A tyrosine near the target's C-terminus stood out at this site, with a ring that offered both a broad packing surface and a hydrogen-bonding hydroxyl. The target was acetylglutamate kinase from Priestia koreensis, possibly just one domain of it, and the binder was a three-helix minibinder of 63 residues. All structures and binding effects described here were computed predictions, not measurements.

Target sequence: MAWTRMIMISIAFDLPDESLTTTRLFRNALDMGSLFAEYCGKEKGDQLTKLLQKHLQMMIELVRSSKENAAEAEKIEHDWFLNAHHLADFLYEIHPYQPNEWVQQIFAHYLTLLKTASIFILSGHFYSSITIYDQIEEQALKLSSLFYKILLYTNKN

Starting binder: MTRLERLAEELAKKVAELEKESGKKLDDKTVKIIIYLAALLLGMDADEIEEFEKLFEKKRKKQ

Backbone model:
């Protein structure tokens, strides 16, 4: 089960399990930063954790604000996409690879799919939201394999 | 096949193609970072990540 979809549903229907679902996703970001710290040091690992946790936090706040406050939702969406650019820039700083804009475009497309899924869930178009999650899976694998490629071609050891 | 098995197989295939293309492999710690990134983006919880990693490594060994 995709926990990002589960938390969108929990928010949409005011379910009491939202905080438990959020905690599991945030633990994954922390674990990833800790592993990354073994590769590039504590400072870079902590930065990765913060960028990933901001991503998850902004996604959650976007879904919440989309229910009640369009102006707030628009600001949160802007900051969410900006944070994705910061994550792409972070990866480029660790392992420069050209062209850097490919990573930025893949992140932007991934966020657009997450936003679209949240809109379908909030509006009750659940079949469409499931179809979007197939595309989210494809983008997640694409981004992960691109990061592997970047590290592979810039890692001399 | 399960969702976790399919996703682990797809990622293992992509990684194997890159390794064959380059003639290089990343160390196990770095591969684990990639598995955790994939799991985060796929919305997996901690139990699913543990199983996903096992399935990925099983598929990778069969190459």
């Amino acid at each position: 089960m995709a926990w990002t979809r589960m938390i969108m549903i929990s928010i949409a229907f005011d379910l009491p399990d939202e905080s438990l679902t959020t905690t599991r996703l945030f633990r994954n970001a922390l674990d990833m930063g800790s592993l990354f710290a073994e590769y590039c040091g504590k400072e870079k690992g902590d930065q990765l954790t913060k960028l990933l946790q901001k991503h998850l936090q902004m996604m959650i706040e976007l879904v919440r604000s989309s229910k009640e406050n369009a102006a707030e939702a628009e600001k949160i969406e802007h900051d969410w996409f900006l944070n994705a650019h910061h994550l792409a820039d972070f990866l480029y700083e660790i392992h420069p690879y050209q062209p850097n804009e490919w990573v930025q475009q893949i992140f932007a497309h991934y966020l657009t799919l997450l936003k679209t899924a949240s809109i379908f869930i909030l509006s009750g178009h659940f079949y469409s939201s499931i179809t979007i999650y197939d595309q989210i899976e494809e983008q997640a694998l694409k981004l992960s394999s691109l990061f592997y490629k970047i590290l592979l071609y810039t890692n001399k050891n | 096949m399960t969702r976790l098995e399919r996703l682990a197989e797809e990622l293992a295939k992509k990684v194997a193609e890159l390794e064959k293309e380059s003639g290089k492999k990343l160390d196990d710690k770095t591969v684990k970072i990639i598995i955790y990134l994939a799991a985060l983006l796929l919305g997996m919880d901690a139990d699913e990540i543990e199983e996903f990693e096992k399935l990925f490594e099983k598929k990778r060994k069969k190459q």

That tyrosine was the target's Y148, and the binder's V15, L18, E19, L26 and I34 gathered around it. Binder helix 1 ran along the target helix bearing Y148, while helix 2 lay against a largely nonpolar surface beside it. Every edit below was made to the binder.

## Trial 1: L26I

The L26I variant was set against the starting design, and its predicted binding was far inferior. In the loop after helix 1, leucine had packed against the target's Y148, L151 and L152, and its backbone had hydrogen-bonded to Y148. Isoleucine kept only the Y148 packing. Those losses probably contributed, though one model could not show that isoleucine would always cause them.

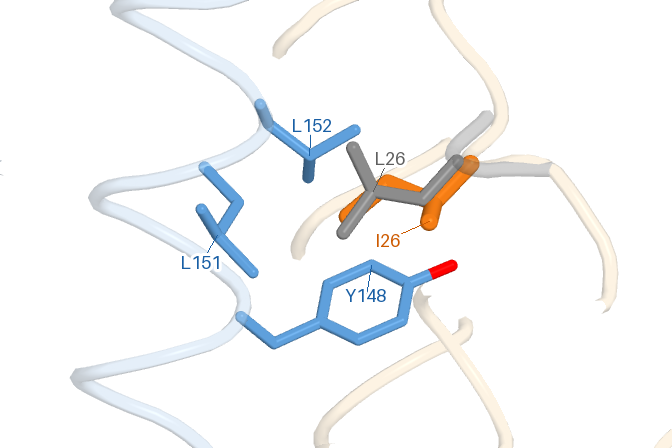
L26I near the target's Y148, L151 and L152, with the old binder laid onto the new pose, the old side chain gray, the new one orange and target residues blue. Each close-up shows one of several predicted models, with close polar atoms joined by dashes; the discussion ignores those that don't recur across predictions.

## Trial 2: L40F

L40F appeared to boost predicted binding. Leucine at this helix 2 position had reached only the target's L52, whereas phenylalanine also met N28, A29, H55 and L56. The larger ring seemed to fill space that leucine had left open, outweighing a lost contact between binder L7 and target L141. This became the best design so far.

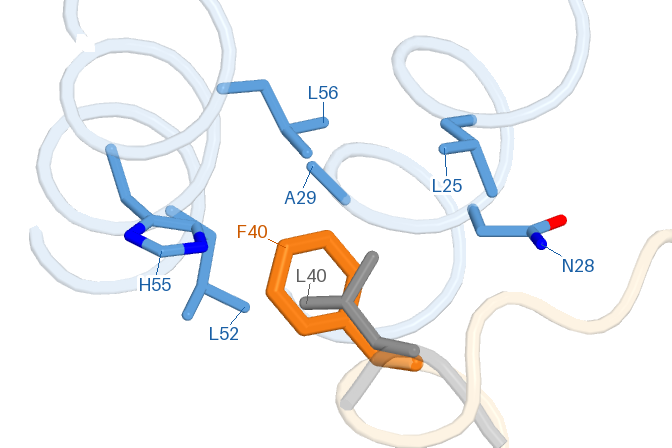
L40F with the target's L25, N28, A29, L52, H55 and L56.

## Trial 3: E10D, I34T, L41W

For E10D, I34T and L41W together, predicted binding moved downward. In helix 2, tryptophan kept leucine's contacts and added the target's L52, H55, F107 and F147. However, threonine gave up target S144 and F147, the shorter aspartate in helix 1 scarcely reached target L141, and binder L26 lost its hydrogen bond to Y148. No edit could be blamed alone, but broader contact at one position had not made a better design.

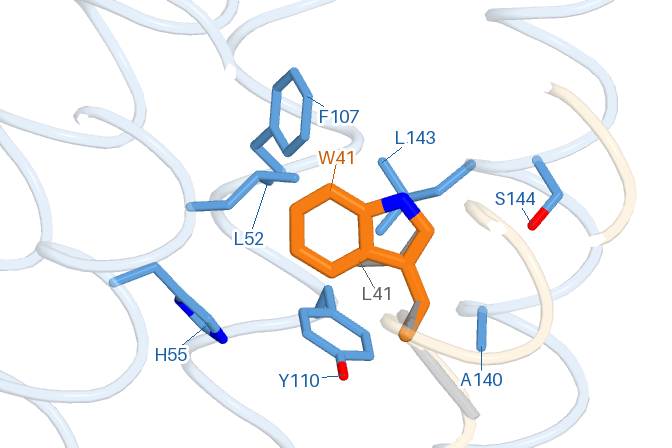
L41W with the target's L52, H55, F107, Y110, A140, L143 and S144.

## Trial 4: I33F, F40L, M44L

With I33F, F40L and M44L, predicted affinity was lost. In helix 2, F33 spread onto the target's M32, L48, F147 and L151 but left Y39, while L40 gave up A29, H55 and L56. In the following loop, L44 lacked methionine's backbone hydrogen bond to target N28. Reversing the helpful L40F edit was a likely cause, although the others may have shared in it.

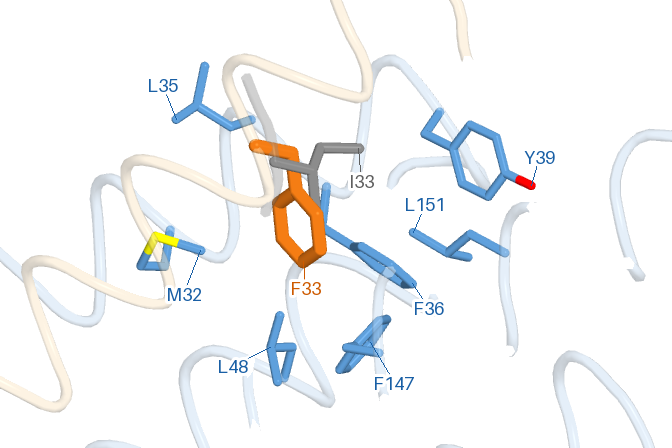
I33F with the target's M32, L35, F36, Y39, L48, F147 and L151.

## Trial 5: L18I, T30Q, L37F

The variant with L18I, T30Q and L37F was predicted to be superior to the best design so far. In helix 1, I18 preserved leucine's packing on the target's S145, Y148 and K149. In helix 2, Q30 stayed against target Y39 and added a hydrogen bond to N155. F37 kept target M32 and F147 and extended to F107, L143 and S144, although binder A38 lost its hydrogen bond to S144.

Fuller nonpolar packing and the longer polar side chain were both plausible benefits, but neither was tested alone. All three edits were carried forward.

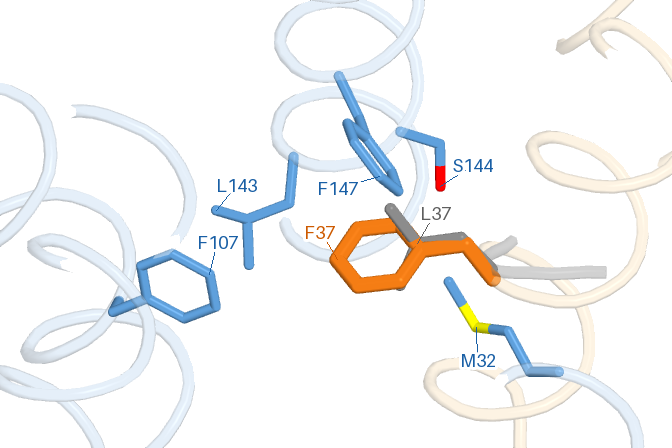
L37F with the target's M32, F107, L143, S144 and F147.

## Trial 6: Q30E, D45S, I49T

Q30E, D45S and I49T appeared jointly neutral for predicted binding. E30 traded the hydrogen bond to target N155 for one to Y39 and a salt bridge with K156. In the loop before helix 3, S45 lost aspartate's salt bridge to target R24 and hydrogen bond to W3. In helix 3, T49 replaced packing on target N28 with a hydrogen bond. These exchanges may have balanced or mattered little, and none was kept.

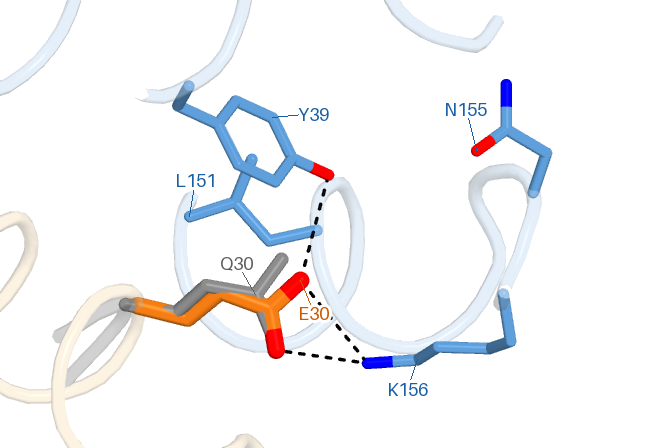
Q30E with the target's Y39, L151, N155 and K156.

## Trial 7: R3K, I18T, E48I

With R3K, I18T and E48I, predicted binding went sharply downward. In helix 1, K3 retained the salt bridge to target E137 and added one to D134, but the smaller, more polar T18 lost target S145. In helix 3, I48 could not make glutamate's hydrogen bond to target W3, and neighbouring I49 left target N28. Either weakened region might have been responsible, and the extra salt bridge did not compensate.

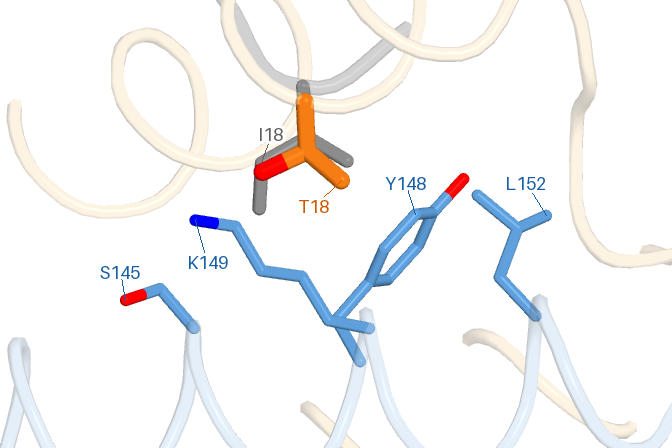
I18T with the target's S145, Y148, K149 and L152.

## Trial 8: L26A, L41M, L42R

As a result of L26A, L41M and L42R, computed affinity fell. Alanine kept the backbone hydrogen bond to target Y148 but was too short for L151 and L152. M41 lost target L143. At the end of helix 2, R42 exchanged packing on target E137 and A140 for a hydrogen bond to the E137 backbone. Each edit removed packing, which suggested a shared cause without identifying the main one.

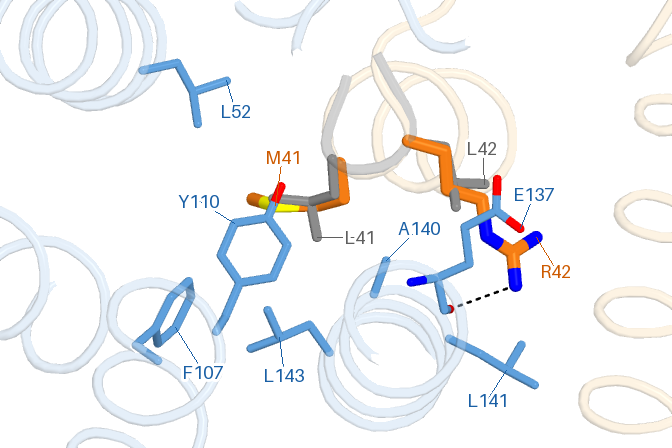
L41M and L42R with the target's L52, F107, Y110, E137, A140, L141 and L143.

## Trial 9: K25I, Q30R, D45P

The variant with K25I, Q30R and D45P was indistinguishable from the best design so far in predicted binding. Loop position 25 only grazed the target before and after. R30 still lay against target Y39 but lost the bond to N155, and P45 retained only packing on target W3. Binder D47 took over the salt bridge to target R24, perhaps offsetting a loss. The bond to N155 looked dispensable in this combination.

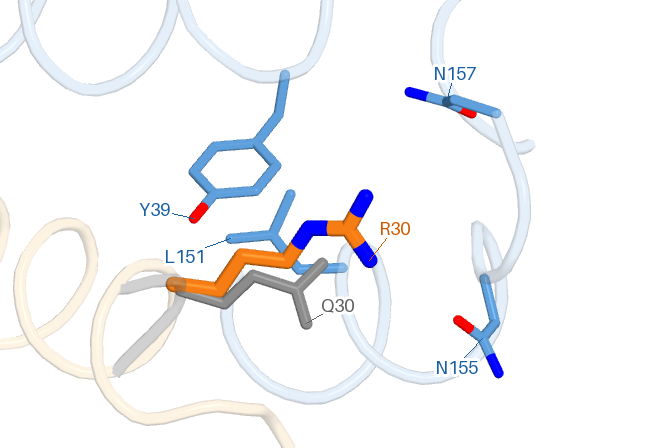
Q30R with the target's Y39, L151, N155 and N157.

## Trial 10: K24S

K24S appeared neutral in the prediction. Serine touched the target's L152 as lysine had, so this position in the binder's first loop seemed to need neither length nor charge. Binder F37 also lost contact with target F107, without evident cost.

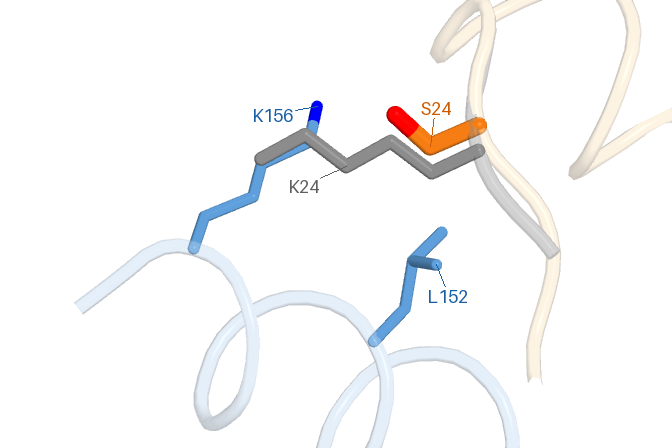
K24S with the target's L152 and K156.

## Trial 11: K24R

For K24R, predicted binding moved in neither direction. Arginine kept lysine's contact with target L152, reached K156 and hydrogen-bonded to the backbone of L152 and N155. Such bonds at an interface's edge compete with water, which might explain why they added so little.

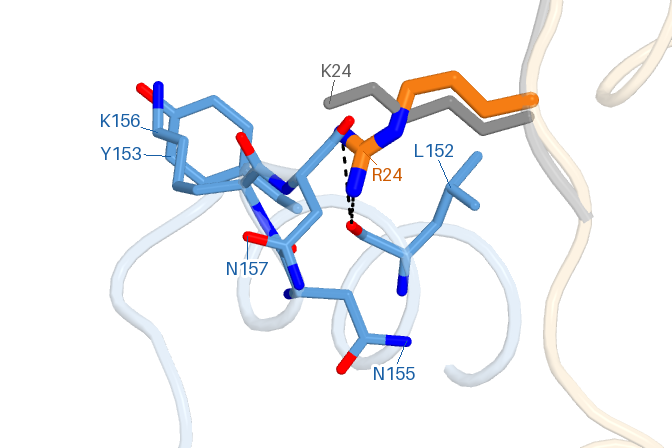
K24R with the target's L152, Y153, N155, K156 and N157.

## Trial 12: D45S

With D45S alone, predicted affinity was neither gained nor lost. Serine preserved the hydrogen bond and packing with target W3 but gave up all contact with target R24. This isolated what trial 6 had suggested: aspartate's salt bridge seemed to contribute little.

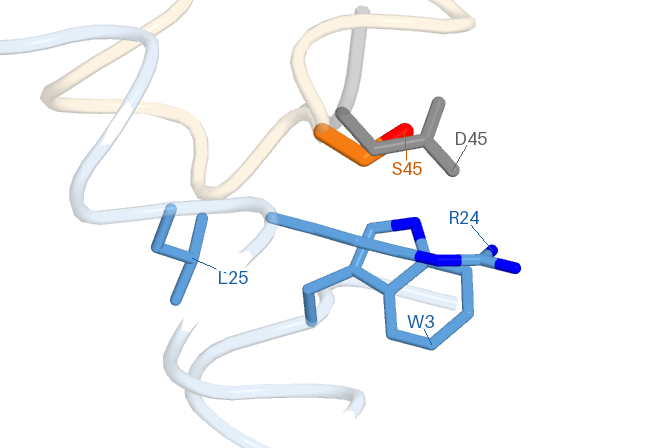
D45S with the target's W3, R24 and L25.

## Trial 13: K29F

The K29F variant matched the best design so far in predicted binding. Lysine, early in helix 2, had only brushed the target's E38, while phenylalanine lay against L35, E38 and Y39. The added contacts did not explain the flat result, though a ring at the rim might have stayed too exposed to help.

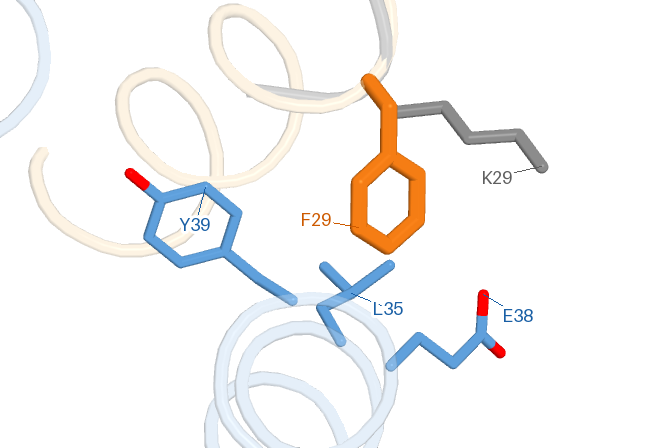
K29F with the target's L35, E38 and Y39.

## Trial 14: I34V

I34V appeared to leave predicted binding unchanged. Valine, one carbon smaller, lost the target's L151 but held F147 and Y148. Threonine in trial 3 had lost F147, so a nonpolar side chain might have mattered more than exact size, although other edits clouded that comparison.

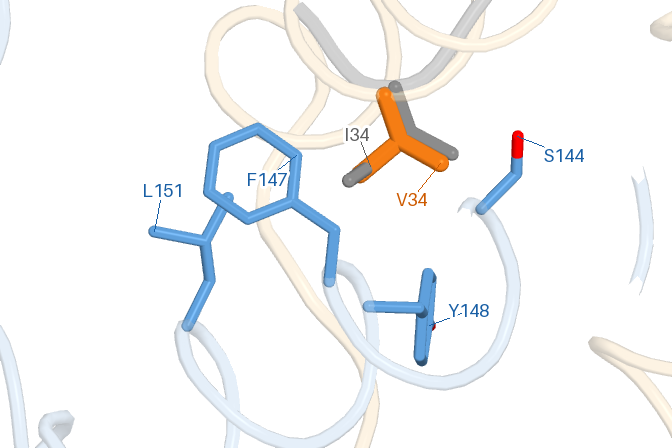
I34V with the target's S144, F147, Y148 and L151.

## Trial 15: L26I, D45S, E48Q

For L26I, D45S and E48Q, predicted binding showed no clear shift. S45 again lost target R24, and Q48 preserved the hydrogen bond to target W3 without a charge. Unlike in trial 1, I26 kept the backbone bond to target Y148 and the packing on Y148, L151 and L152. The same edit thus fared differently in a changed binder, suggesting that holding these contacts mattered more than which isomer held them.

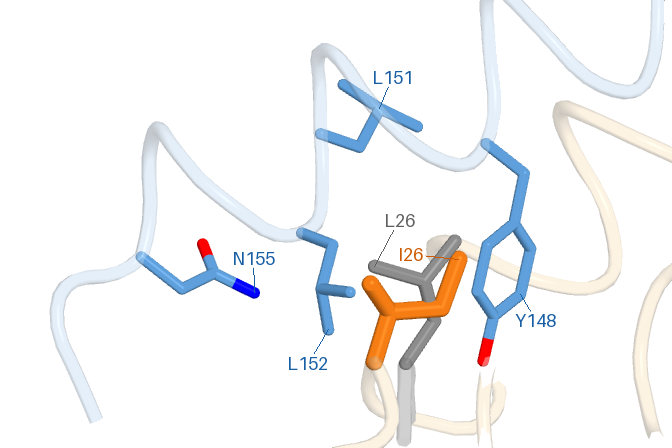
L26I with the target's Y148, L151, L152 and N155.

## Trial 16: K32R

K32R brought neither gain nor loss of predicted affinity. Lysine in helix 2 had rested on the target's L35, whereas arginine hardly reached it. The charge was conserved, and the contact was probably peripheral.

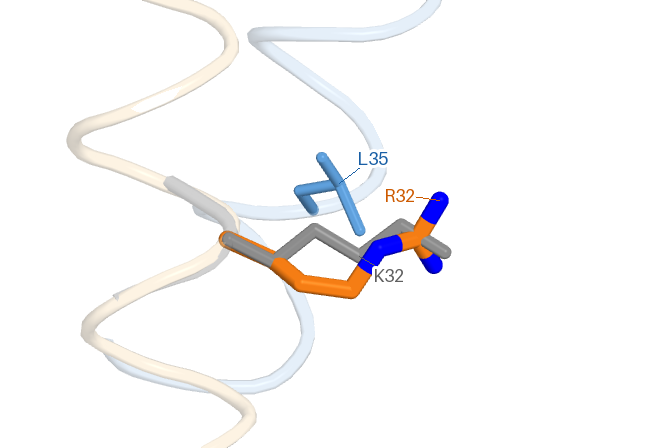
K32R with the target's L35.

## Trial 17: K24Y

The K24Y variant was predicted to bind about as well as the best design so far. Tyrosine kept lysine's contact with target L152 and added K156. With small, charged and aromatic residues all faring alike, binder position 24 seemed broadly tolerant.

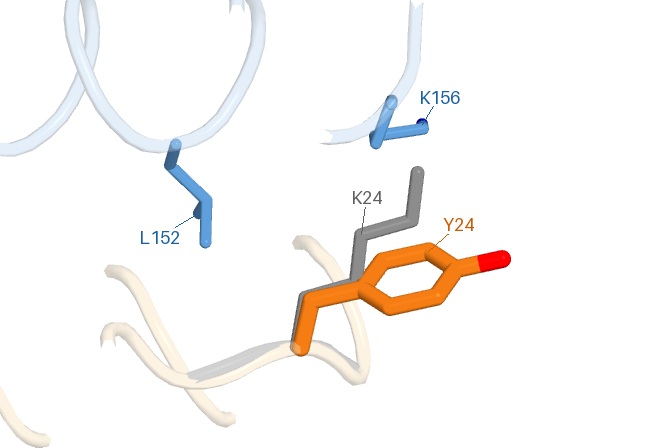
K24Y with the target's L152 and K156.

## What the target wanted

The best design overall came from trial 5 and carried L18I, T30Q, L37F and L40F. Its modelled interface was confident, and its predicted binding was far better than that of the start.

Final binder: MTRLERLAEELAKKVAEIEKESGKKLDDKQVKIIIYFAAFLLGMDADEIEEFEKLFEKKRKKQ

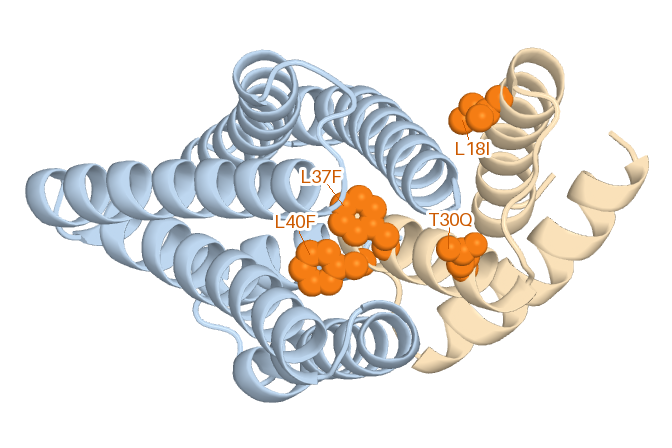
The whole final complex, with the target pale blue, the binder pale orange and the side chains that differ from the start as orange spheres.

The predictions favored a nonpolar core on binder helix 2. The clearest evidence was for phenylalanine at 40, against the target's A29, L52, H55 and L56. Phenylalanine at 37, against target M32, L143 and F147, had support only as part of a group. The best design also kept aliphatic residues at 33, 41 and 42, and at 18, 26 and 34 around target Y148, with position 26 supplying a backbone hydrogen bond and reaching L151 and L152.

The edges were more permissive. Binder positions 24, 25, 29, 30, 32 and 45 accepted substitutions with little predicted effect, and either glutamate or glutamine at 48 could hydrogen-bond to target W3.

The predictions argued most directly against loosening position 26 from the target. More tentatively, because the edits came in groups, they disfavored threonine at 18 or 34, arginine at 42, isoleucine at 48, and rings at 33 or 41. Overall, they favored filling the space beside helix 2 while preserving the packing around the target's Y148.